The target is a bacterial cupin type-2 domain-containing protein.

Target sequence: MKHVDYKSVKFEPFEGADARGAGIRWLIGDKDGAENFAMRMIEIDPGGYSPCHSHKSEHEVFVWRGKGELRLEGSNHPLLPGTAVFVPGEVLHQFVNVSESEKLEFICVVPIKKP

Starting antibody Fv, numbered sequentially along each chain: VH: QVQLVQSGAEVKKPGSSVKVSCKASGGKLIFLNIGWVRQAPGQGLEWVGSVIPIENEANYARKFQGRVTITADKSSNIAYMELTSLRFEDTAVYYCARVIVTLRKTPTPTIGIFMDVWGQGTTVTVSS VL: QSALTQPPSASGSPGQSVTISCTGTYNDVGSNYLVSWYQQHAGKVPKLMIFEDSRRSSGVPDRFSGSKSGNTASLTVSGLQAEDEADYYCSSYDIKKKTIVFGGGTKLTVL

Structure prediction before any mutation:
Amino acid sequence: MKHVDYKSVKFEPFEGADARGAGIRWLIGDKDGAENFAMRMIEIDPGGYSPCHSHKSEHEVFVWRGKGELRLEGSNHPLLPGTAVFVPGEVLHQFVNVSESEKLEFICVVPIKKP
Amino acid sequence: QVQLVQSGAEVKKPGSSVKVSCKASGGKLIFLNIGWVRQAPGQGLEWVGSVIPIENEANYARKFQGRVTITADKSSNIAYMELTSLRFEDTAVYYCARVIVTLRKTPTPTIGIFMDVWGQGTTVTVSS
Amino acid sequence: QSALTQPPSASGSPGQSVTISCTGTYNDVGSNYLVSWYQQHAGKVPKLMIFEDSRRSSGVPDRFSGSKSGNTASLTVSGLQAEDEADYYCSSYDIKKKTIVFGGGTKLTVL
């Protein structure tokens, strides 16, 4: 069992990736004994962006704070607090903070895969 | 600044296996997309496959499917490419590279995929 | 068996311009995936020169330029210098095969 304030979980910048002002808190995952789902908090500074990826894993996203944009191949979608997003597997996506003043924060849930 | 340093040259017999390492510095491997490209003597560049460590996902070119395994050890910051059932035509220099994907914001999104940081290469010679 | 067609060789005298073509299909060069170009001196590792069809990588002189029309991408080297003598490879993503593909390479000789 794990019970934590998300702000107490170490923030890790996306060091070495093509990202700007962005990183991750590993809230709950396999290191905690979770077998099926990993929960992460993604934080993106004003004008920042996540790495752009396409992969088999689905993402379930819930926007906690701030505002931004989800960029997909062929479409862009606004992100506001309370926005829920489903990103199917193999869909190229990037999260962008379009605010000049507010941090974008969202929960990202993904399946846990065996190595 | 990300750097990739590869393991040393290998001489192997047909039918054996080789495992090439690629150590990242200046970045955390879990956040990188690492691709593998080979070049036979006097030949061009050929895509082998890649790994996305954060997703525990690897992708392989069809030619290598079933013979290649690409992995990442996040704790050591080392990616690996293993090629099995070696043949004489597998003689090549094997490069690892950081793969960057971009999505340009235009009326219709366009996608960049390119390799901006390369390892020094590992020569694999298959001979009897 | 390169997926993208490049001339095997190209040449020019110092100060001239040379254009290297890279021809594919609507599934790769002609798709919404953008082309990159790599320079490789003999015995050296490839170096990214151009990405996203026309953007120069950091430290690449502006005499290197890239363009694309339909299913053909082009790398132009103007003001040709001796150090430009190298092999040049184009690369694209093939949306049908879901893989990165390379051109066969062009050996650029400075006369």
């Amino acid at each position: 069992m794990k019970h934590v304030d998300y702000k107490s979980v170490k923030f890790e910048p996306f060091e070495g990736a093509d990202a700007r002002g962005a990183g991750i808190r590993w809230l709950i995952g396999d290191k905690d004994g979770a077998e099926n789902f990993a929960m992460r908090m993604i934080e993106i500074d004003p004008g920042g962006y996540s790495p752009c990826h396409s992969h088999k894993s689905e993402h379930e996203v819930f926007v906690w704070r701030g505002k931004g944009e989800l960029r997909l191949e062929g479409s862009n979608h606004p992100l506001l607090p309370g926005t829920a997003v489903f990103v199917p597997g193999e869909v190229l996506h990037q999260f962008v903070n379009v605010s000049e003043s507010e941090k974008l924060e969202f929960i990202c849930v993904v399946p846990i895969k065996k190595p | 600044q990300v750097q990739l340093v590869q393991s040393g040259a290998e001489v192997k017999k047909p039918g054996s296996s080789v495992k090439v390492s690629c150590k990242a510095s200046g970045g955390k491997l879990i956040f990188l997309n690492i691709g593998w490209v080979r070049q036979a003597p006097g030949q061009g560049l050929e895509w082998v496959g890649s790994v996305i460590p954060i997703e525990n996902e690897a992708n392989y070119a069809r030619k290598f499917q079933g013979r290649v395994t690409i992995t990442a050890d996040k704790s050591s910051n080392i990616a690996y490419m293993e090629l099995t059932s070696l043949r004489f035509e597998d003689t090549a220099v094997y490069y690892c590279a950081r793969v960057i994907v971009t999505l340009r914001k235009t009326p219709t999104p366009t996608i960049g995929i390119f390799m901006d940081v390369w390892g020094q290469g590992t020569t694999v010679t298959v001979s009897s | 068996q390169s997926a993208l067609t490049q001339p095997p060789s190209a040449s020019g005298s110092p100060g001239q311009s040379v254009t290297i073509s890279c021809t594919g299909t609507y599934n790769d060069v002609g798709s919404n995936y953008l082309v990159s170009w790599y320079q490789q001196h003999a015995g050296k590792v490839p170096k990214l020169m151009i990405f996203e069809d026309s953007r120069r990588s950091s430290g690449v002189p502006d005499r290197f330029s890239g363009s694309k029309s339909g299913n053909t991408a082009s790398l132009t080297v103007s003001g040709l210098q001796a150090e430009d003598e190298a092999d040049y490879y184009c690369s694209s993503y093939d949306i049908k095969k879901k893989t990165i593909v390379f051109g066969g390479g062009t050996k650029l000789t400075v006369l």

All structures and binding changes reported here are a model's predictions, not measurements.

The VH V101W mutant, in CDR-H3, is predicted to bind about as well as the starting design. Valine packs against target C52, and the larger tryptophan keeps that contact while also reaching target L92. The site evidently has room for a ring, but the added contact brings no clear benefit, and valine stays.

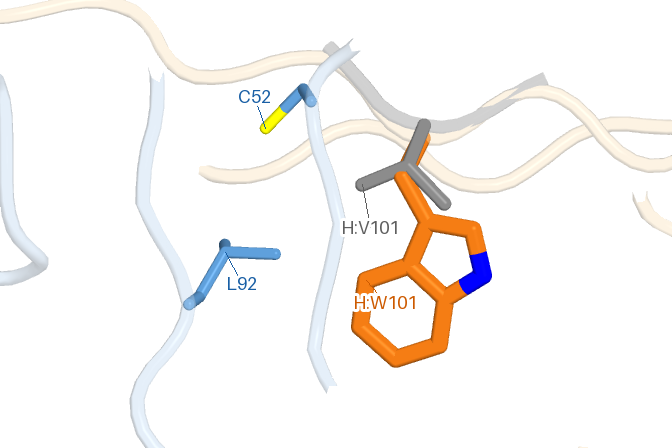
VH V101W beside target C52 and L92, with the old side chain in gray, the new one in orange and target residues in blue. Each close-up shows one of several predicted models, with close polar atoms joined by dashes; some don't hold up in repeat predictions, and the text doesn't count them.

VH L32F, in CDR-H1, gives a poorer predicted binder than the starting design. Both leucine and phenylalanine lie against target G16, and the mutant adds contact between VH F31 and target E15. The contacts do not explain the decline, although a rigid ring may fit less easily against this glycine-containing loop. Leucine is retained.

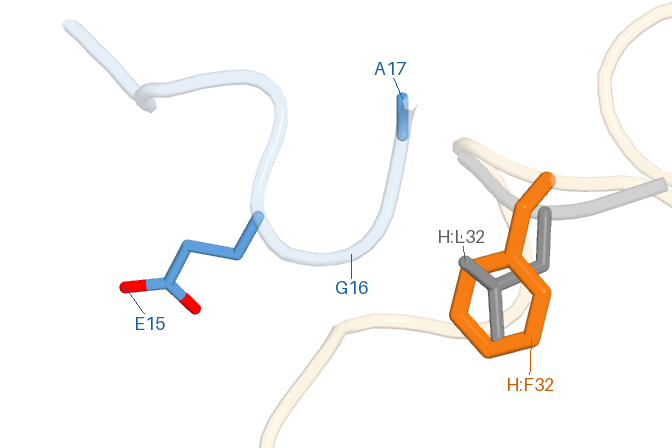
VH L32F with target E15, G16 and A17.

In CDR-H2, VH E57D is predicted to be advantageous. Like glutamate, aspartate packs against target H55 and K56 and hydrogen-bonds to the K56 backbone, but its salt bridge is with K56 instead of target K113. The VH A58 backbone and VH N59 also gain hydrogen bonds to K56, while VH E55 trades its hydrogen bond to target S57 for a salt bridge with target R40. The shorter acid probably lets the loop settle around K56. This mutant becomes the best design so far.

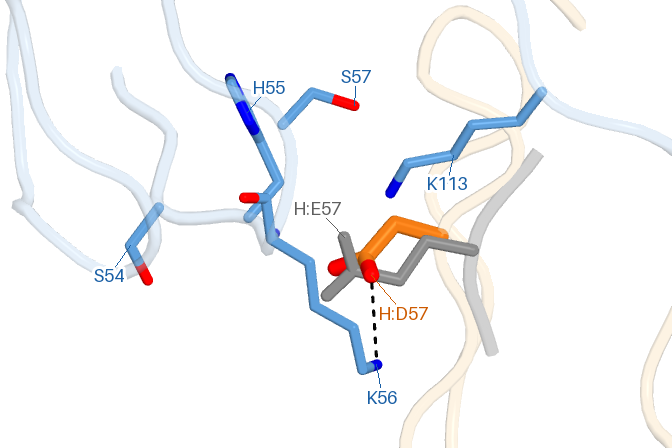
VH E57D with target H55, K56, S57 and K113.

Adding VH I52L, also in CDR-H2, yields a better predicted binder still. Isoleucine only grazes target H53, S54 and H55, whereas leucine packs against both histidines. Leucine branches one carbon farther from the backbone, which likely places its bulk within their reach. VH E55 also recovers its hydrogen bond to target S57, though VH L103 loses contact with target L92. The best design so far now carries E57D and I52L.

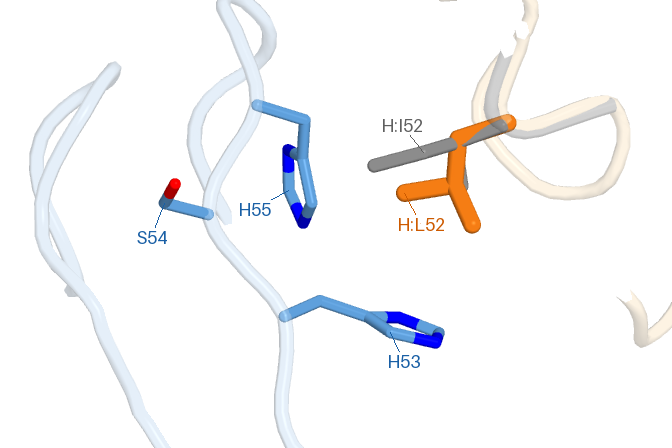
VH I52L with target H53, S54 and H55.

The CDR-H3 change VH K105R has little predicted effect and is not adopted. Lysine forms a salt bridge with target E69 and packs against target N76 and R71, close to the latter's positive charge. Arginine keeps only the packing with R71, which suggests that the salt bridge contributes little overall.

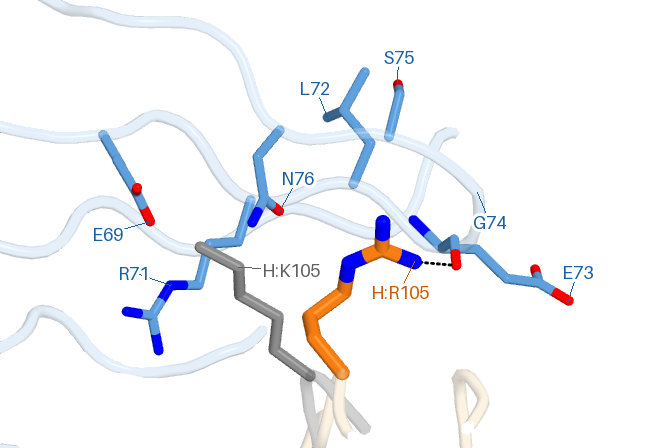
VH K105R with target E69, R71 and N76.

With VH G27Y in CDR-H1, the antibody is less likely to bind, by the model, than the best design so far. Glycine makes only marginal contact with target E15 and G16. Tyrosine packs against both, while VH F31 gains contact with target E12 and VH I54 with target F14. However, VH K28 loses its packing and backbone-to-backbone hydrogen bond with E15, and framework residue VH V2 loses contact with G16. The ring appears to displace a close backbone pairing, so glycine stays.

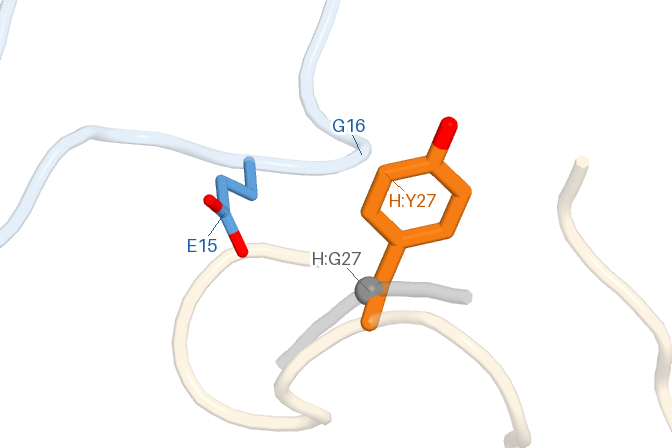
VH G27Y with target E15 and G16.

VH V101F is predicted to be tolerated, with no clear gain over the best design so far. Like tryptophan, phenylalanine extends valine's contact with target C52 to include L92, and here VH D57 also gains a salt bridge with target K113. Neither ring improves on valine, which is kept.

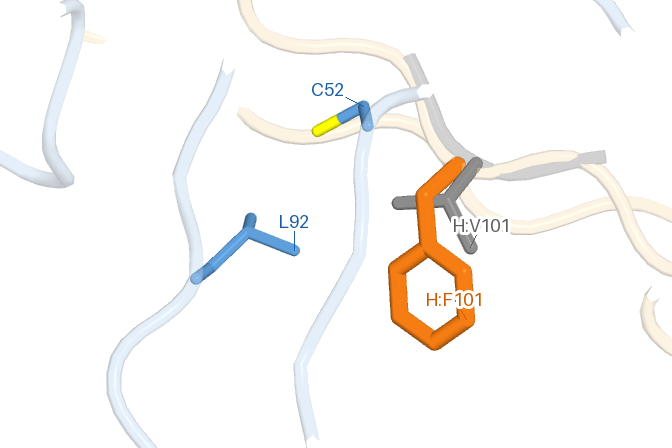
VH V101F with target C52 and L92.

For VH L52V, the predicted effect is negative. Leucine's packing against target H53 and H55 gives way to glancing contact with H53 and S54. VH E55 loses its hydrogen bond to target S57, and VH D57 comes near the like-charged target E90. New contacts from VH K105 to target E69 and from VL Y33 to target E73 do not make up for this. Valine, like isoleucine, branches next to the backbone and seems to fall short of the histidines, so leucine remains.

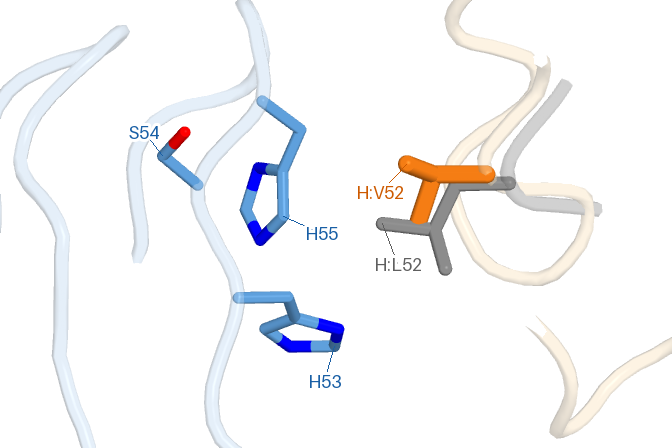
VH L52V with target H53, S54 and H55.

VH L103I, in CDR-H3, leaves predicted binding essentially unchanged. Isoleucine preserves leucine's packing against target R71 and L72 and adds target C52, L92 and H93, while VL Y33 packs against and hydrogen-bonds to target E73. Either aliphatic residue appears adequate here despite the difference in contacts, and the change is not carried forward.

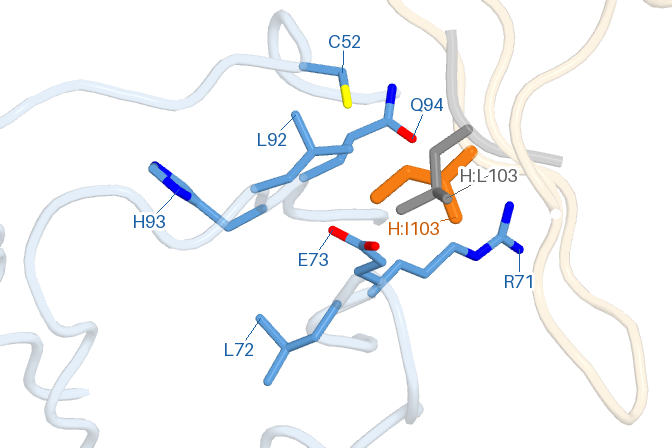
VH L103I with target C52, R71, L72, L92 and H93.

At the next CDR-H3 position, VH R104K is predicted to be neutral. Neither side chain makes a persistent contact with the target, and the positive charge is conserved, so the interface has little to gain or lose. Arginine stays.

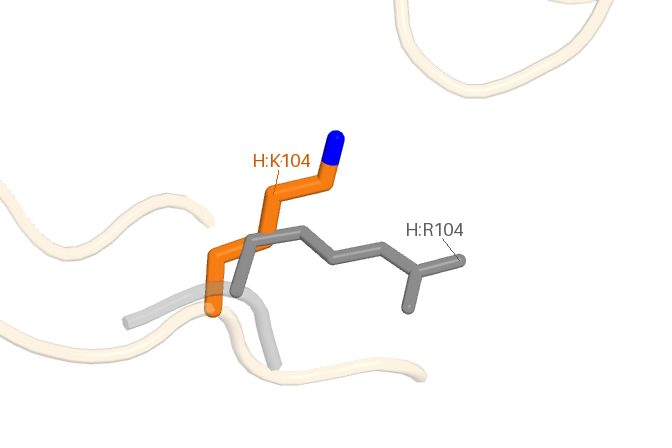
VH R104K, with no target residue close enough to be drawn.

VH F31L, in CDR-H1, is predicted to be severely damaging and is discarded. Phenylalanine packs against target P13, F14, I24 and W26, a hydrophobic patch spanning a loop and a strand. Leucine retains only F14, and VH K28 also loses its packing against target E15. Hydrophobicity alone thus seems insufficient: bridging this patch probably takes the length and flat face of the ring.

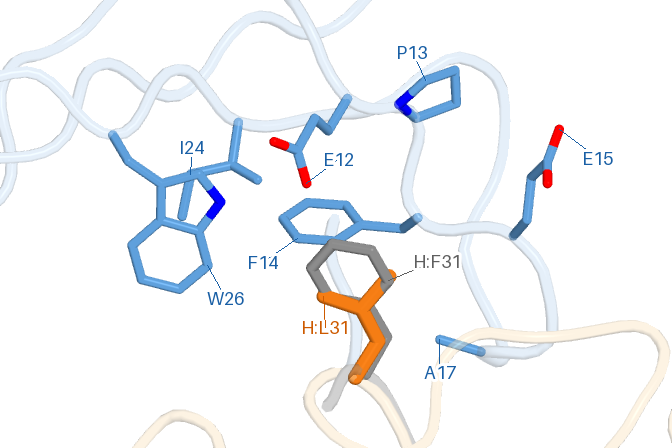
VH F31L with target P13, F14, E15, I24 and W26.

The CDR-H2 mutant VH I54L is about as likely to bind, by the model, as the best design so far. Both isomers rest against target W26, offering its ring a similar amount of nonpolar surface. The hydrogen bond from VH E55 to target S57 disappears at no evident cost. Isoleucine is kept.

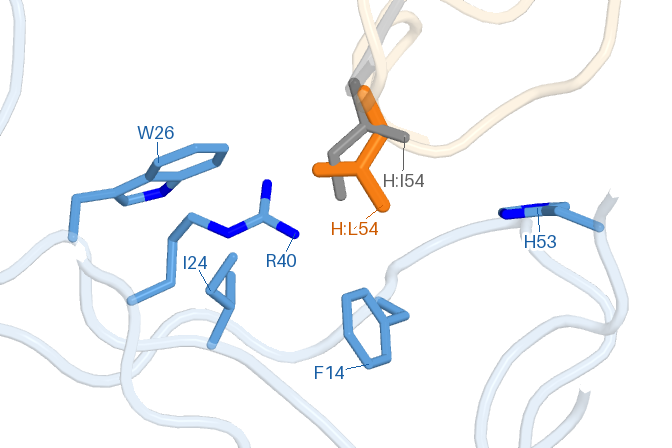
VH I54L with target F14, I24 and W26.

VH R98K, at the base of CDR-H3, is predicted to be tolerated but offers no advantage and is not adopted. Arginine hydrogen-bonds to the backbone of target G16, and lysine does the same. Either long, basic donor apparently serves.

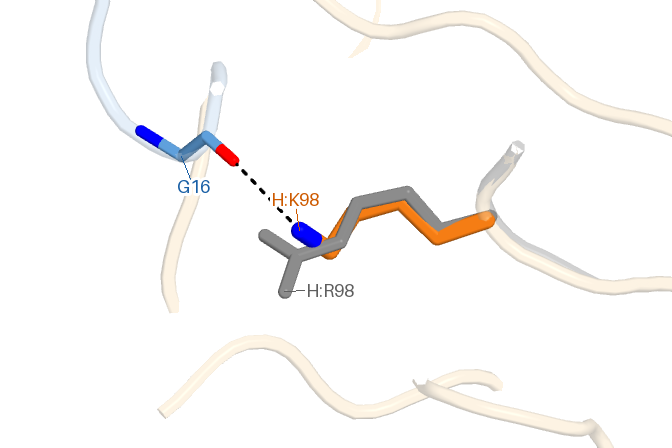
VH R98K with target G16.

The predicted effect of VH L52Q is negligible, and leucine stays. Glutamine replaces the packing against target H53 and H55 with hydrogen bonds to H53 and the backbone of target S54. Taken with the poorer predictions for isoleucine and valine, this suggests that the position needs enough reach to engage the histidine-bearing loop, through either nonpolar or polar contacts.

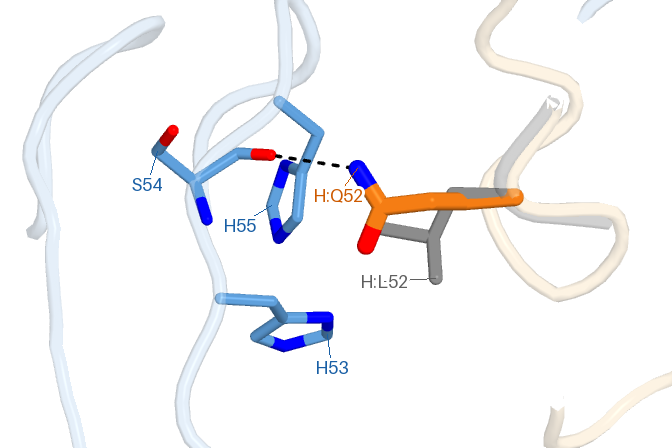
VH L52Q with target H53, S54 and H55.

Shortening a CDR-H1 side chain with VH I30V makes no appreciable difference to predicted binding. Valine packs against target W26 as isoleucine does, so the extra carbon appears dispensable. The best design so far is unchanged.

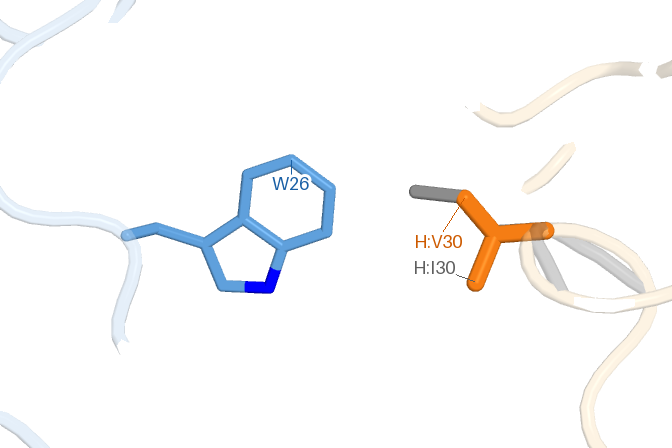
VH I30V with target W26.

VH I54Y produces a much poorer predicted binder and is not kept. Tyrosine maintains isoleucine's contact with target W26 and adds target H53, and VH L103 gains contact with target C52, but VH N59 loses its hydrogen bond to target K56. That loss alone does not readily explain so large a drop. Since leucine is tolerated, the bulky, polar-tipped ring may be too large for this site and disturb the seating of CDR-H2.

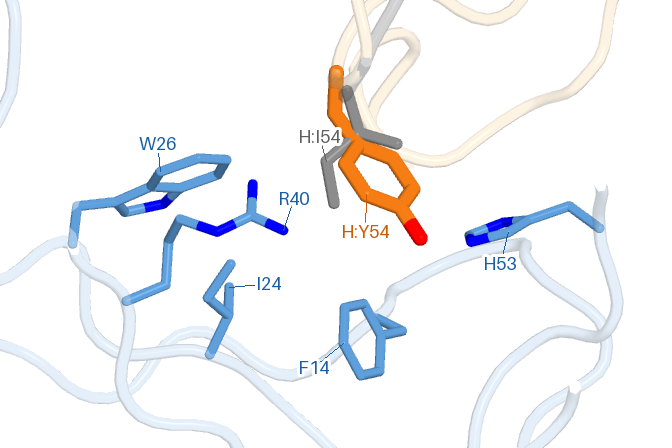
VH I54Y with target W26 and H53.

The best design overall carries VH E57D and VH I52L. It is a better predicted binder than the starting design, and its interface is modelled with confidence.

Final sequence: VH: QVQLVQSGAEVKKPGSSVKVSCKASGGKLIFLNIGWVRQAPGQGLEWVGSVLPIENDANYARKFQGRVTITADKSSNIAYMELTSLRFEDTAVYYCARVIVTLRKTPTPTIGIFMDVWGQGTTVTVSS VL: QSALTQPPSASGSPGQSVTISCTGTYNDVGSNYLVSWYQQHAGKVPKLMIFEDSRRSSGVPDRFSGSKSGNTASLTVSGLQAEDEADYYCSSYDIKKKTIVFGGGTKLTVL

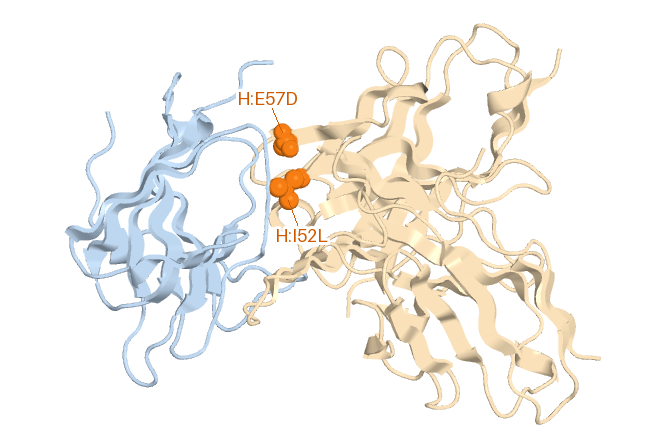
The final complex, with the target in pale blue, the antibody in pale orange and the changed side chains, VH L52 and D57, as orange spheres.

Against this target, the predictions favor an interface carried chiefly by CDR-H1 and CDR-H2. The hydrophobic patch of target P13, F14, I24 and W26 is best met by phenylalanine at VH 31, flanked by modest aliphatic residues: isoleucine or valine at VH 30, and isoleucine or leucine at VH 54. Along target E15 and G16, the predictions favor glycine at VH 27, an intact backbone hydrogen bond from VH K28, leucine at VH 32, and arginine or lysine at VH 98. The target loop from H53 to K56 calls for leucine or glutamine at VH 52 and aspartate at VH 57, where it pairs with K56. CDR-H3 contacts the target around C52, R71 and L92, but VH 101, 103 and 105 accept the alternatives tried without clear predicted gain or loss.

The changes to avoid, by the model, are above all leucine at VH 31 and tyrosine at VH 54, followed by the aromatic rings tried at VH 27 and 32 and β-branched residues at VH 52. Added contacts alone do not ensure better predicted binding, and side chains that match the size and reach of each site appear to matter more.